# Tuning a nanobody against ribosomal protein uS15

The starting design was a 123-residue nanobody, modelled against the small ribosomal subunit protein uS15 from Dehalococcoides mccartyi. All structures and outcomes here are computed predictions, so experiments might tell a different story.

Target sequence: MDKQEKSLIINEFKKSENDTGSTEVQVALLTARIHQLTTHMIANKHDFHTKRSLLTLVGRRRRLLSYMRNNNGAGYQELIANLGLRK

Starting nanobody: QLQLQESGPGLVKPSETLSLTCTVSGGSISSGNYDWGWIRQPPGKGLEWIGHITVKGFTIYNPSLENRVTISVDTSKNQFSLKLSSVTAADTAVYYCARASLSIDGPPLYDYRGQGTLVTVSS

Predicted starting complex, target first:
């Protein structure tokens, strides 16, 4: 993901979330990356390096969301609803 | 049972806008907590995620395409759509619409997908 691509995601979520924008942006970027790798895995089921990377990204997002839940519960609930993420 | 069906022109001229519709039957787009999205496969290449829209109307796009992509929902028709602007021959692909369920604890699960429709970009 190049610098310009990351910037477009950052701008979209910054406009939507004014508080801890860096956390919301990081979660959104991880979610997009998780979709990219998941779609790759549909066609490449034996690429275990990609699967390991995918699970690492899921863990990273989970830890950021846990941090957000502890420090901004209302913002956490809004973000997971907007991204369609379920507990 | 839920079914997804792609529709739209199979041939698009370069520089124009590719426009596809996915009609959902056997279930409602507005019920549940699902994402509705588009995936494509160029000839001889792997699958590429285009983007999706959540039930709340938030969109997330593949960053490499997001300048050119719009995904929208028409709940009254139980349809969602893809518009991809400024197409080139590189956008020739089989386009699939799909439903995904997302979890905090894992990767997305794509549980329903259409049969796909070939869109060729050619003059």
């Amino acid at each position: 993901m190049d610098k310009q691509e990351k910037s477009l995601i950052i701008n979209e979520f910054k406009k939507s979330e004014n508080d801890t924008g860096s956390t919301e942006v990081q979660v959104a970027l991880l979610t997009a990356r998780i979709h990219q790798l998941t779609t790759h895995m549909i066609a490449n089921k034996h690429d275990f390096h990609t699967k390991r990377s995918l699970l690492t990204l899921v863990g990273r997002r989970r830890r950021l969301l846990s941090y957000m839940r502890n420090n901004n519960g209302a913002g956490y609930q809004e973000l997971i609803a907007n991204l369609g993420l379920r507990k | 049972q839920l079914q997804l069906q792609e529709s739209g022109p199979g041939l698009v001229k370069p520089s124009e806008t590719l426009s596809l519709t996915c009609t959902v039957s056997g279930g409602s787009i507005s019920s549940g907590n699902y994402d509705w999205g588009w995936i494509r496969q160029p000839p001889g290449k792997g699958l590429e995620w285009i983007g999706h829209i959540t039930v709340k109307g938030f969109t997330i796009y593949n960053p490499s395409l997001e300048n050119r992509v719009t995904i929208s929902v028409d709940t009254s028709k139980n349809q969602f759509s893809l518009k991809l602007s400024s197409v080139t021959a590189a956008d020739t692909a089989v386009y699939y619409c799909a439903r995904a369920s997302l979890s905090i604890d894992g990767p997305p699960l794509y549980d329903y997908r259409g049969q796909g429709t070939l869109v060729t970009v050619s003059s």

Residues are numbered sequentially along each chain, without an antibody scheme. The nanobody's framework, notably Trp49, lay against the target helix carrying His35. Its second binding loop, CDR2, met target Asn82 and Leu83. In CDR3, Leu102 and Ile104 paired backbone to backbone with Arg86 in the target's tail, while Pro107 and Pro108 rested on nearby helices.

Each design below was made from the best so far, the incumbent, and compared with it.

## Design 1: D35R and K56R

The D35R and K56R variant was predicted to be far less able to bind the target. Binder Asp35 had only grazed target His35, Leu83 and Gly84, while binder Lys56 had touched target Ala81 and hydrogen-bonded to Asn82. The variant could not be placed reliably, so its contacts offered no explanation.

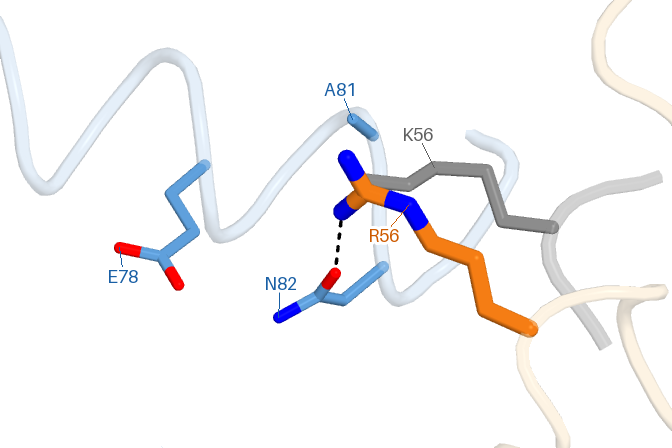
K56R near target Glu78, Ala81 and Asn82, with the old side chain gray, the new one orange and target residues blue. The close-ups each come from a single predicted structure, whose polar contacts are dashed; the text counts only contacts that most of the models share.

## Design 2: L102I

With L102I, predicted binding dropped. Isoleucine kept leucine's contacts with target His35, Leu85 and Arg86. Elsewhere, binder Ser103 gained a hydrogen bond to the target's Arg86 backbone, but binder Thr54 lost hold of target Asn82 and Leu83. Branching closer to the backbone may have nudged the fit.

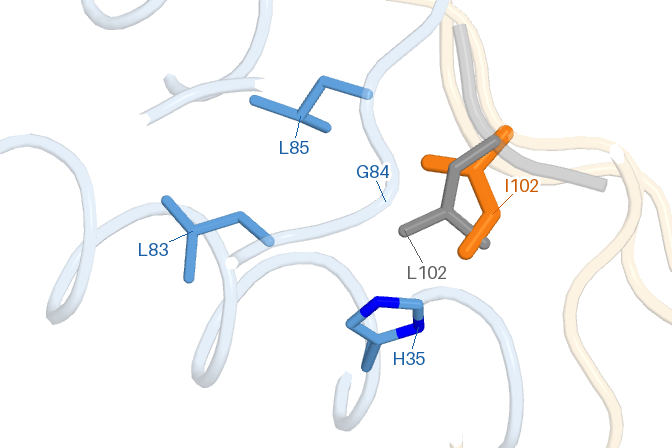
L102I beside target His35, Leu83 and Leu85.

## Design 3: I60S and I104G

I60S with I104G made a far worse predicted binder. Binder Ile60 had rested on target Ala32 and Leu83, and binder Ile104 had nestled among target Leu65, Ile80 and the tail. No dependable pose emerged. Stripping away hydrophobic surface was a plausible cause, though the two mutations could not be separated.

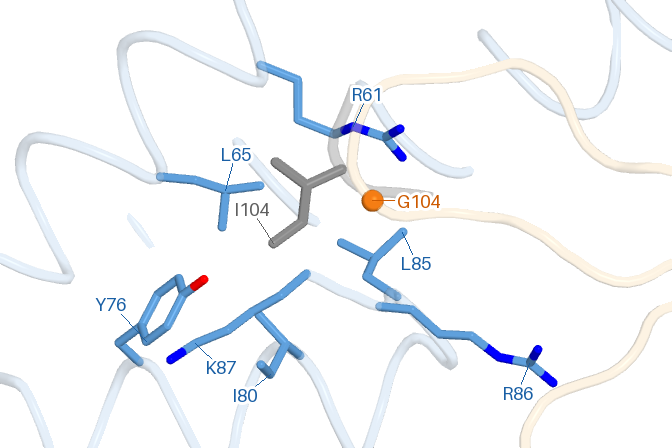
I104G among target Leu65, Ile80, Leu85 and Arg86.

## Design 4: S103Y

S103Y improved computed affinity over the incumbent. Like serine, tyrosine hydrogen-bonded through its backbone to target Arg61, but it also lay against target Arg86. Aromatic rings suit arginine's flat charged group, which probably explained the gain. This design became the incumbent.

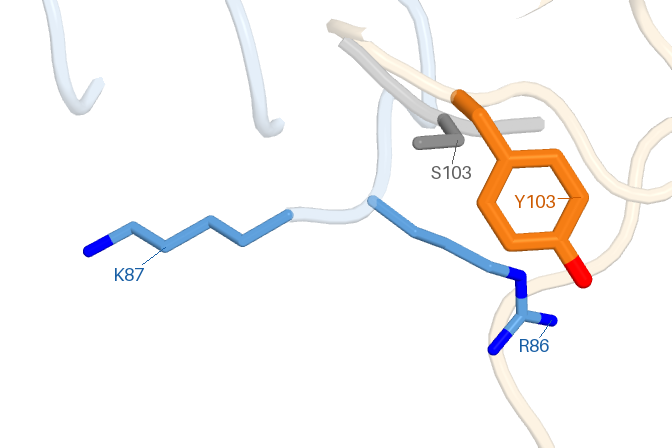
S103Y beside target Arg86 and Lys87.

## Design 5: P107S and P108V

Relative to the incumbent, P107S with P108V was expected to bind far worse. Binder position 107 lost target Leu54, and position 108 kept target Thr38 but lost Ile34 and His35. Framework contacts slipped too, despite some gains in the other loops. The prolines may have supplied both nonpolar surface and the stiffness to shape CDR3.

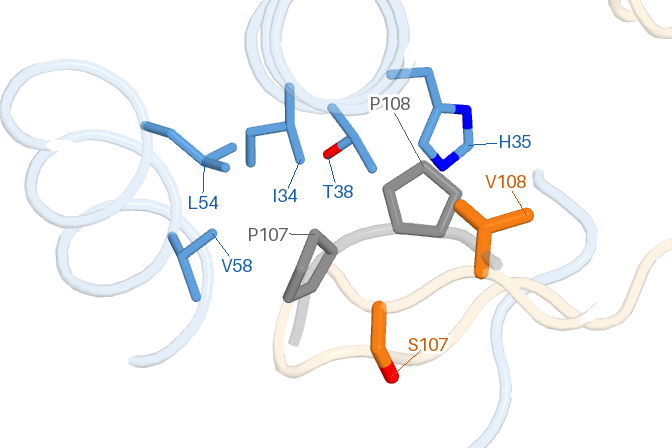
P107S and P108V near target Ile34, His35, Thr38 and Leu54.

## Design 6: T59Y and Y110H

T59Y with Y110H was modelled as affinity-reducing. Binder position 59 traded a hydrogen bond with target Glu12 for contact with Lys6. At binder position 110, histidine kept target Ile42 but lost tyrosine's hydrogen bond to His35 and its contact with Thr38. Binder Ile104 also left target Leu65. Either mutation could have been responsible.

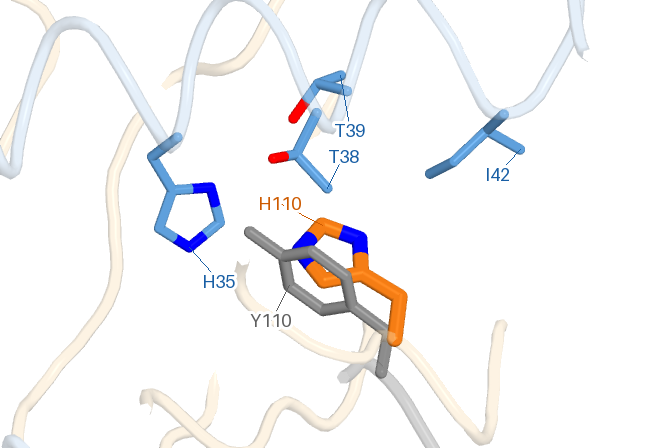
Y110H facing target His35, Thr38 and Ile42.

## Design 7: I104Y and D105M

I104Y and D105M were predicted to leave the nanobody less able to bind. Binder Tyr104 preserved the backbone pairing but no longer packed against target Ile80 or Arg86. Binder Met105 settled against target Arg62, which aspartate had only brushed in the incumbent. One reading was that the large ring fitted poorly and methionine could not compensate.

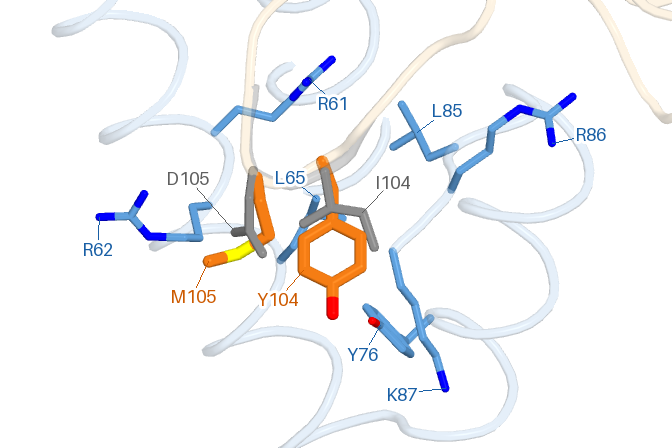
I104Y and D105M near target Arg62, Leu65, Leu85 and Arg86.

## Design 8: D35R and Y103S

Given D35R and Y103S, predicted binding fell sharply, and no trustworthy pose remained. Binder Asp35 had skimmed target Leu83 and Gly84, and binder Tyr103 had leaned on target Arg86. Because the starting design had docked with serine at 103, suspicion fell on D35R, shared with design 1. A long, positive side chain may have been unwelcome so near the target's basic tail.

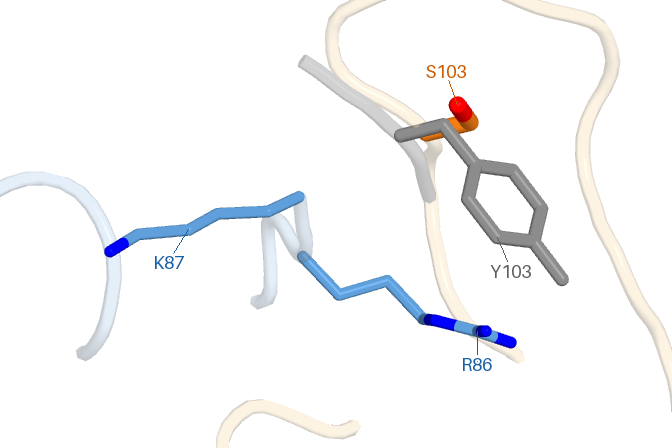
Y103S beside target Arg86 and Lys87.

## Design 9: K56R and Y110E

K56R with Y110E gave a better predicted binder. In the incumbent, binder Lys56 had touched only target Ala81. Arginine kept that contact, hydrogen-bonded to target Asn82 and formed a salt bridge with Glu78. Binder Glu110 gave up tyrosine's contacts with target His35 and Thr38 and scarcely reached Ile42, while binder Trp49 gained a hydrogen bond to target His35.

Arginine's longer reach was an appealing explanation, but neither mutation was tested alone. Both were carried forward.

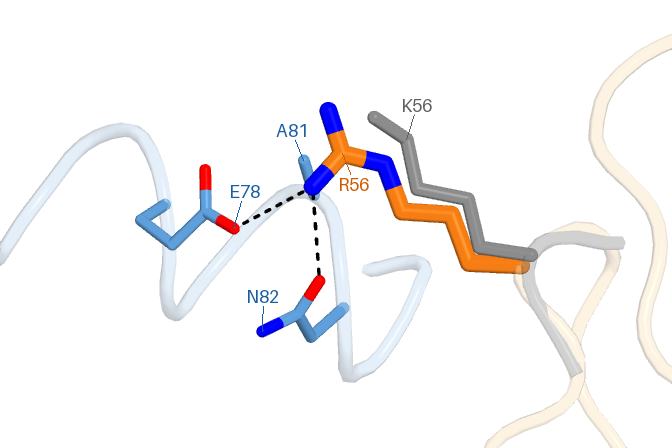
K56R near target Glu78, Ala81 and Asn82.

## Design 10: D35Y and I60L

D35Y with I60L greatly diminished computed affinity. Binder Tyr35 pressed against target Leu83 and Gly84, which aspartate had hardly reached, and hydrogen-bonded to the Leu83 backbone. Binder Leu60 kept target Ala32 but exchanged Leu83 for His35. Meanwhile, framework residues Leu47 and Trp49 lost contacts with the target helix, so the local gains may have come at the expense of the overall fit.

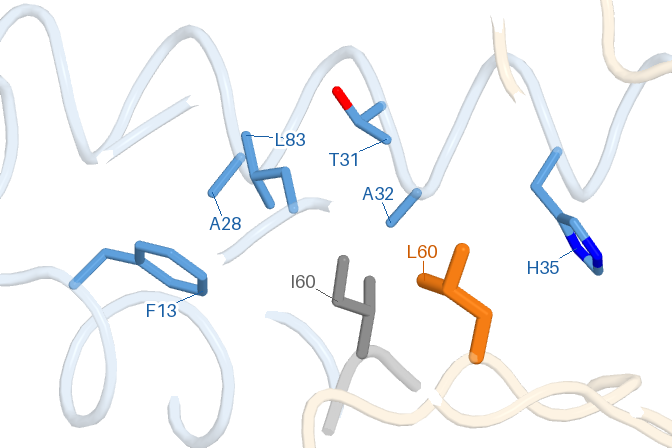
I60L among target Ala32, His35 and Leu83.

## Design 11: L102I

Relative to this incumbent, L102I was again expected to bind worse. Its contacts with target Leu85 and Arg86 were unchanged. Binder Ser101 gained a hydrogen bond to target Arg86, while binder Ile104 lost target Ile80. As in design 2, the cost seemed indirect.

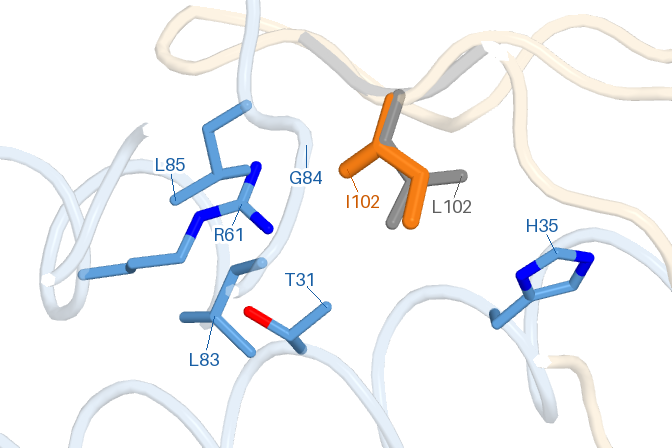
L102I near target His35, Arg61 and Leu85.

## Design 12: T54W and I104V

T54W with I104V was modelled as strongly affinity-reducing. Binder Trp54 lost threonine's hydrogen bond to the target's Asn82 backbone and spread onto Thr31, Ala32 and His35. Binder Val104 kept most of isoleucine's contacts but fell short of target Leu65. The nanobody shifted and shed framework contacts, perhaps to make room for tryptophan.

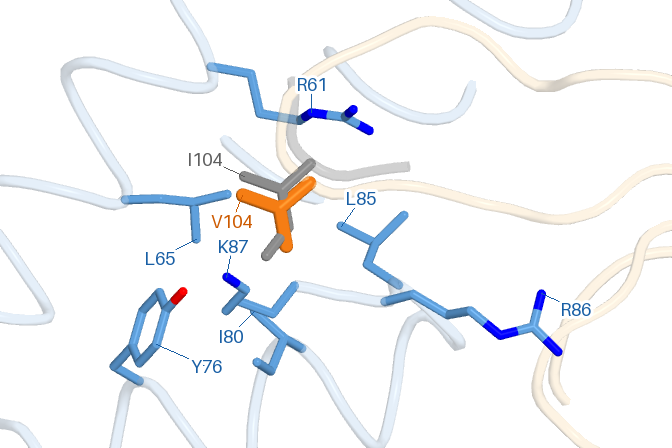
I104V among target Leu65, Ile80, Leu85 and Arg86.

## Design 13: F58L and L102D

The F58L and L102D variant was predicted to be better able to bind. Binder Leu58 retained phenylalanine's contacts with target Phe13 and Asn82 and added Leu83. Binder Asp102 kept leucine's hold on the tail, adding a hydrogen bond to target His35 and a salt bridge with Arg61, although other binder residues lost hydrogen bonds to those partners.

A carboxylate plausibly suited these polar neighbours better than leucine or isoleucine, but F58L may have contributed too. Both mutations joined the incumbent.

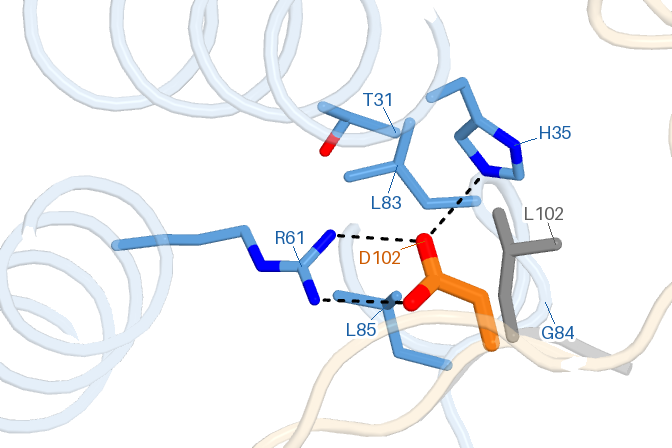
L102D near target His35, Arg61 and Leu85.

## Design 14: T54D and P107Y

With T54D and P107Y, predicted binding dropped steeply, leaving no reliable pose. Binder Thr54 had hydrogen-bonded to the target's Asn82 backbone, and binder Pro107 had touched target Leu54. Aspartate lacks threonine's hydroxyl, and tyrosine replaces a compact, rigid residue with a bulky one. Either change might have unseated the nanobody.

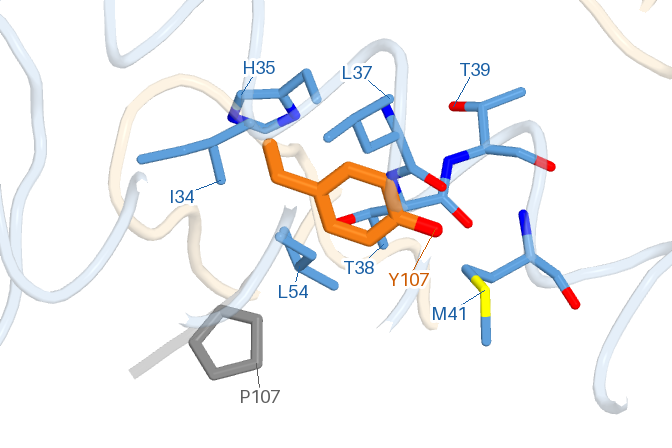
P107Y, with the variant laid onto the earlier design's pose, near target Thr38, Met41 and Leu54.

## Design 15: N33Y and R56Y

N33Y with R56Y produced a far worse predicted binder. Binder position 33 lost its backbone hydrogen bond to target Arg86, keeping Gly84 and adding Ala81. Binder Tyr56 abandoned arginine's polar links to target Glu78 and Asn82 for Phe13, Ala32 and Leu83. The nanobody moved, and the new packing apparently could not replace what was lost.

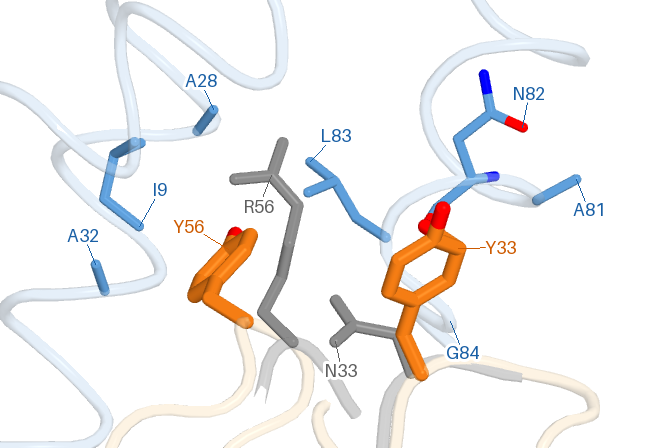
N33Y and R56Y, with the old binder laid onto the new pose, near target Ala32, Ala81, Leu83 and Gly84.

## Design 16: Y103G and P107D

Y103G with P107D left computed affinity far below the incumbent's. The mutations removed the binder rings that had rested on target Arg86 and Leu54, and no convincing pose was found. A floppier CDR3, or a charge beside that nonpolar leucine, could have been the cause.

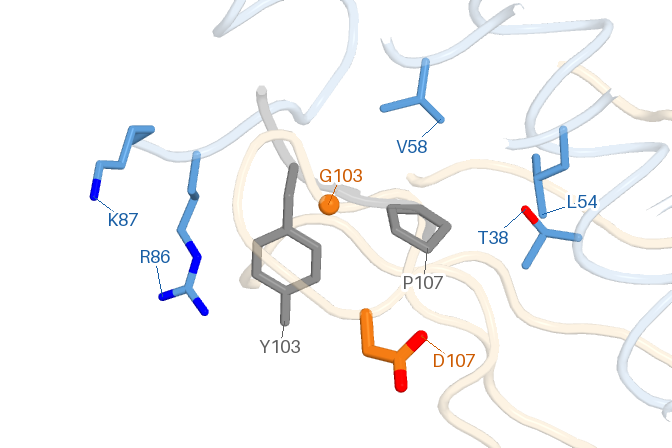
Y103G and P107D near target Leu54, Val58 and Arg86.

## The best design

Design 13 was the overall best, with a confidently modelled interface and far better predicted binding than the start. It carried K56R, F58L, L102D, S103Y and Y110E.

Final sequence: QLQLQESGPGLVKPSETLSLTCTVSGGSISSGNYDWGWIRQPPGKGLEWIGHITVRGLTIYNPSLENRVTISVDTSKNQFSLKLSSVTAADTAVYYCARASDYIDGPPLEDYRGQGTLVTVSS

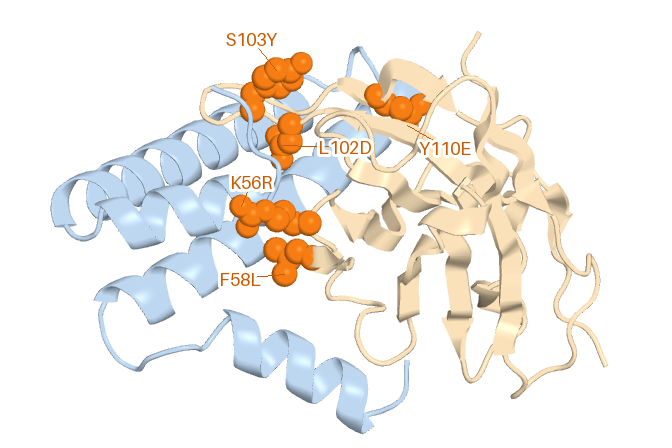
The final complex, with the target pale blue, the binder pale orange and side chains that differ from the start as orange spheres.

## What this target wants

The predictions favored a CDR3 that paired its backbone with target Arg86. Along that loop, they preferred aspartate at 102 facing target His35 and Arg61, tyrosine at 103 against the target's tail, and isoleucine at 104 among target Leu65, Ile80 and Leu85, with prolines retained at 107 and 108.

In CDR2, they favored a small hydroxyl side chain at 54, arginine at 56 reaching target Glu78, and aliphatic residues at 58 and 60 around target Leu83. Of the retained mutations, only S103Y was tested alone, so most of these preferences remain inferences.

The predictions argued against isoleucine at binder position 102, and against designs that put bulk at 35 or 54, resized Ile104 or replaced the CDR3 prolines. New contacts were also a poor trade when framework Leu47 and Trp49 lost part of their packing against the target helix.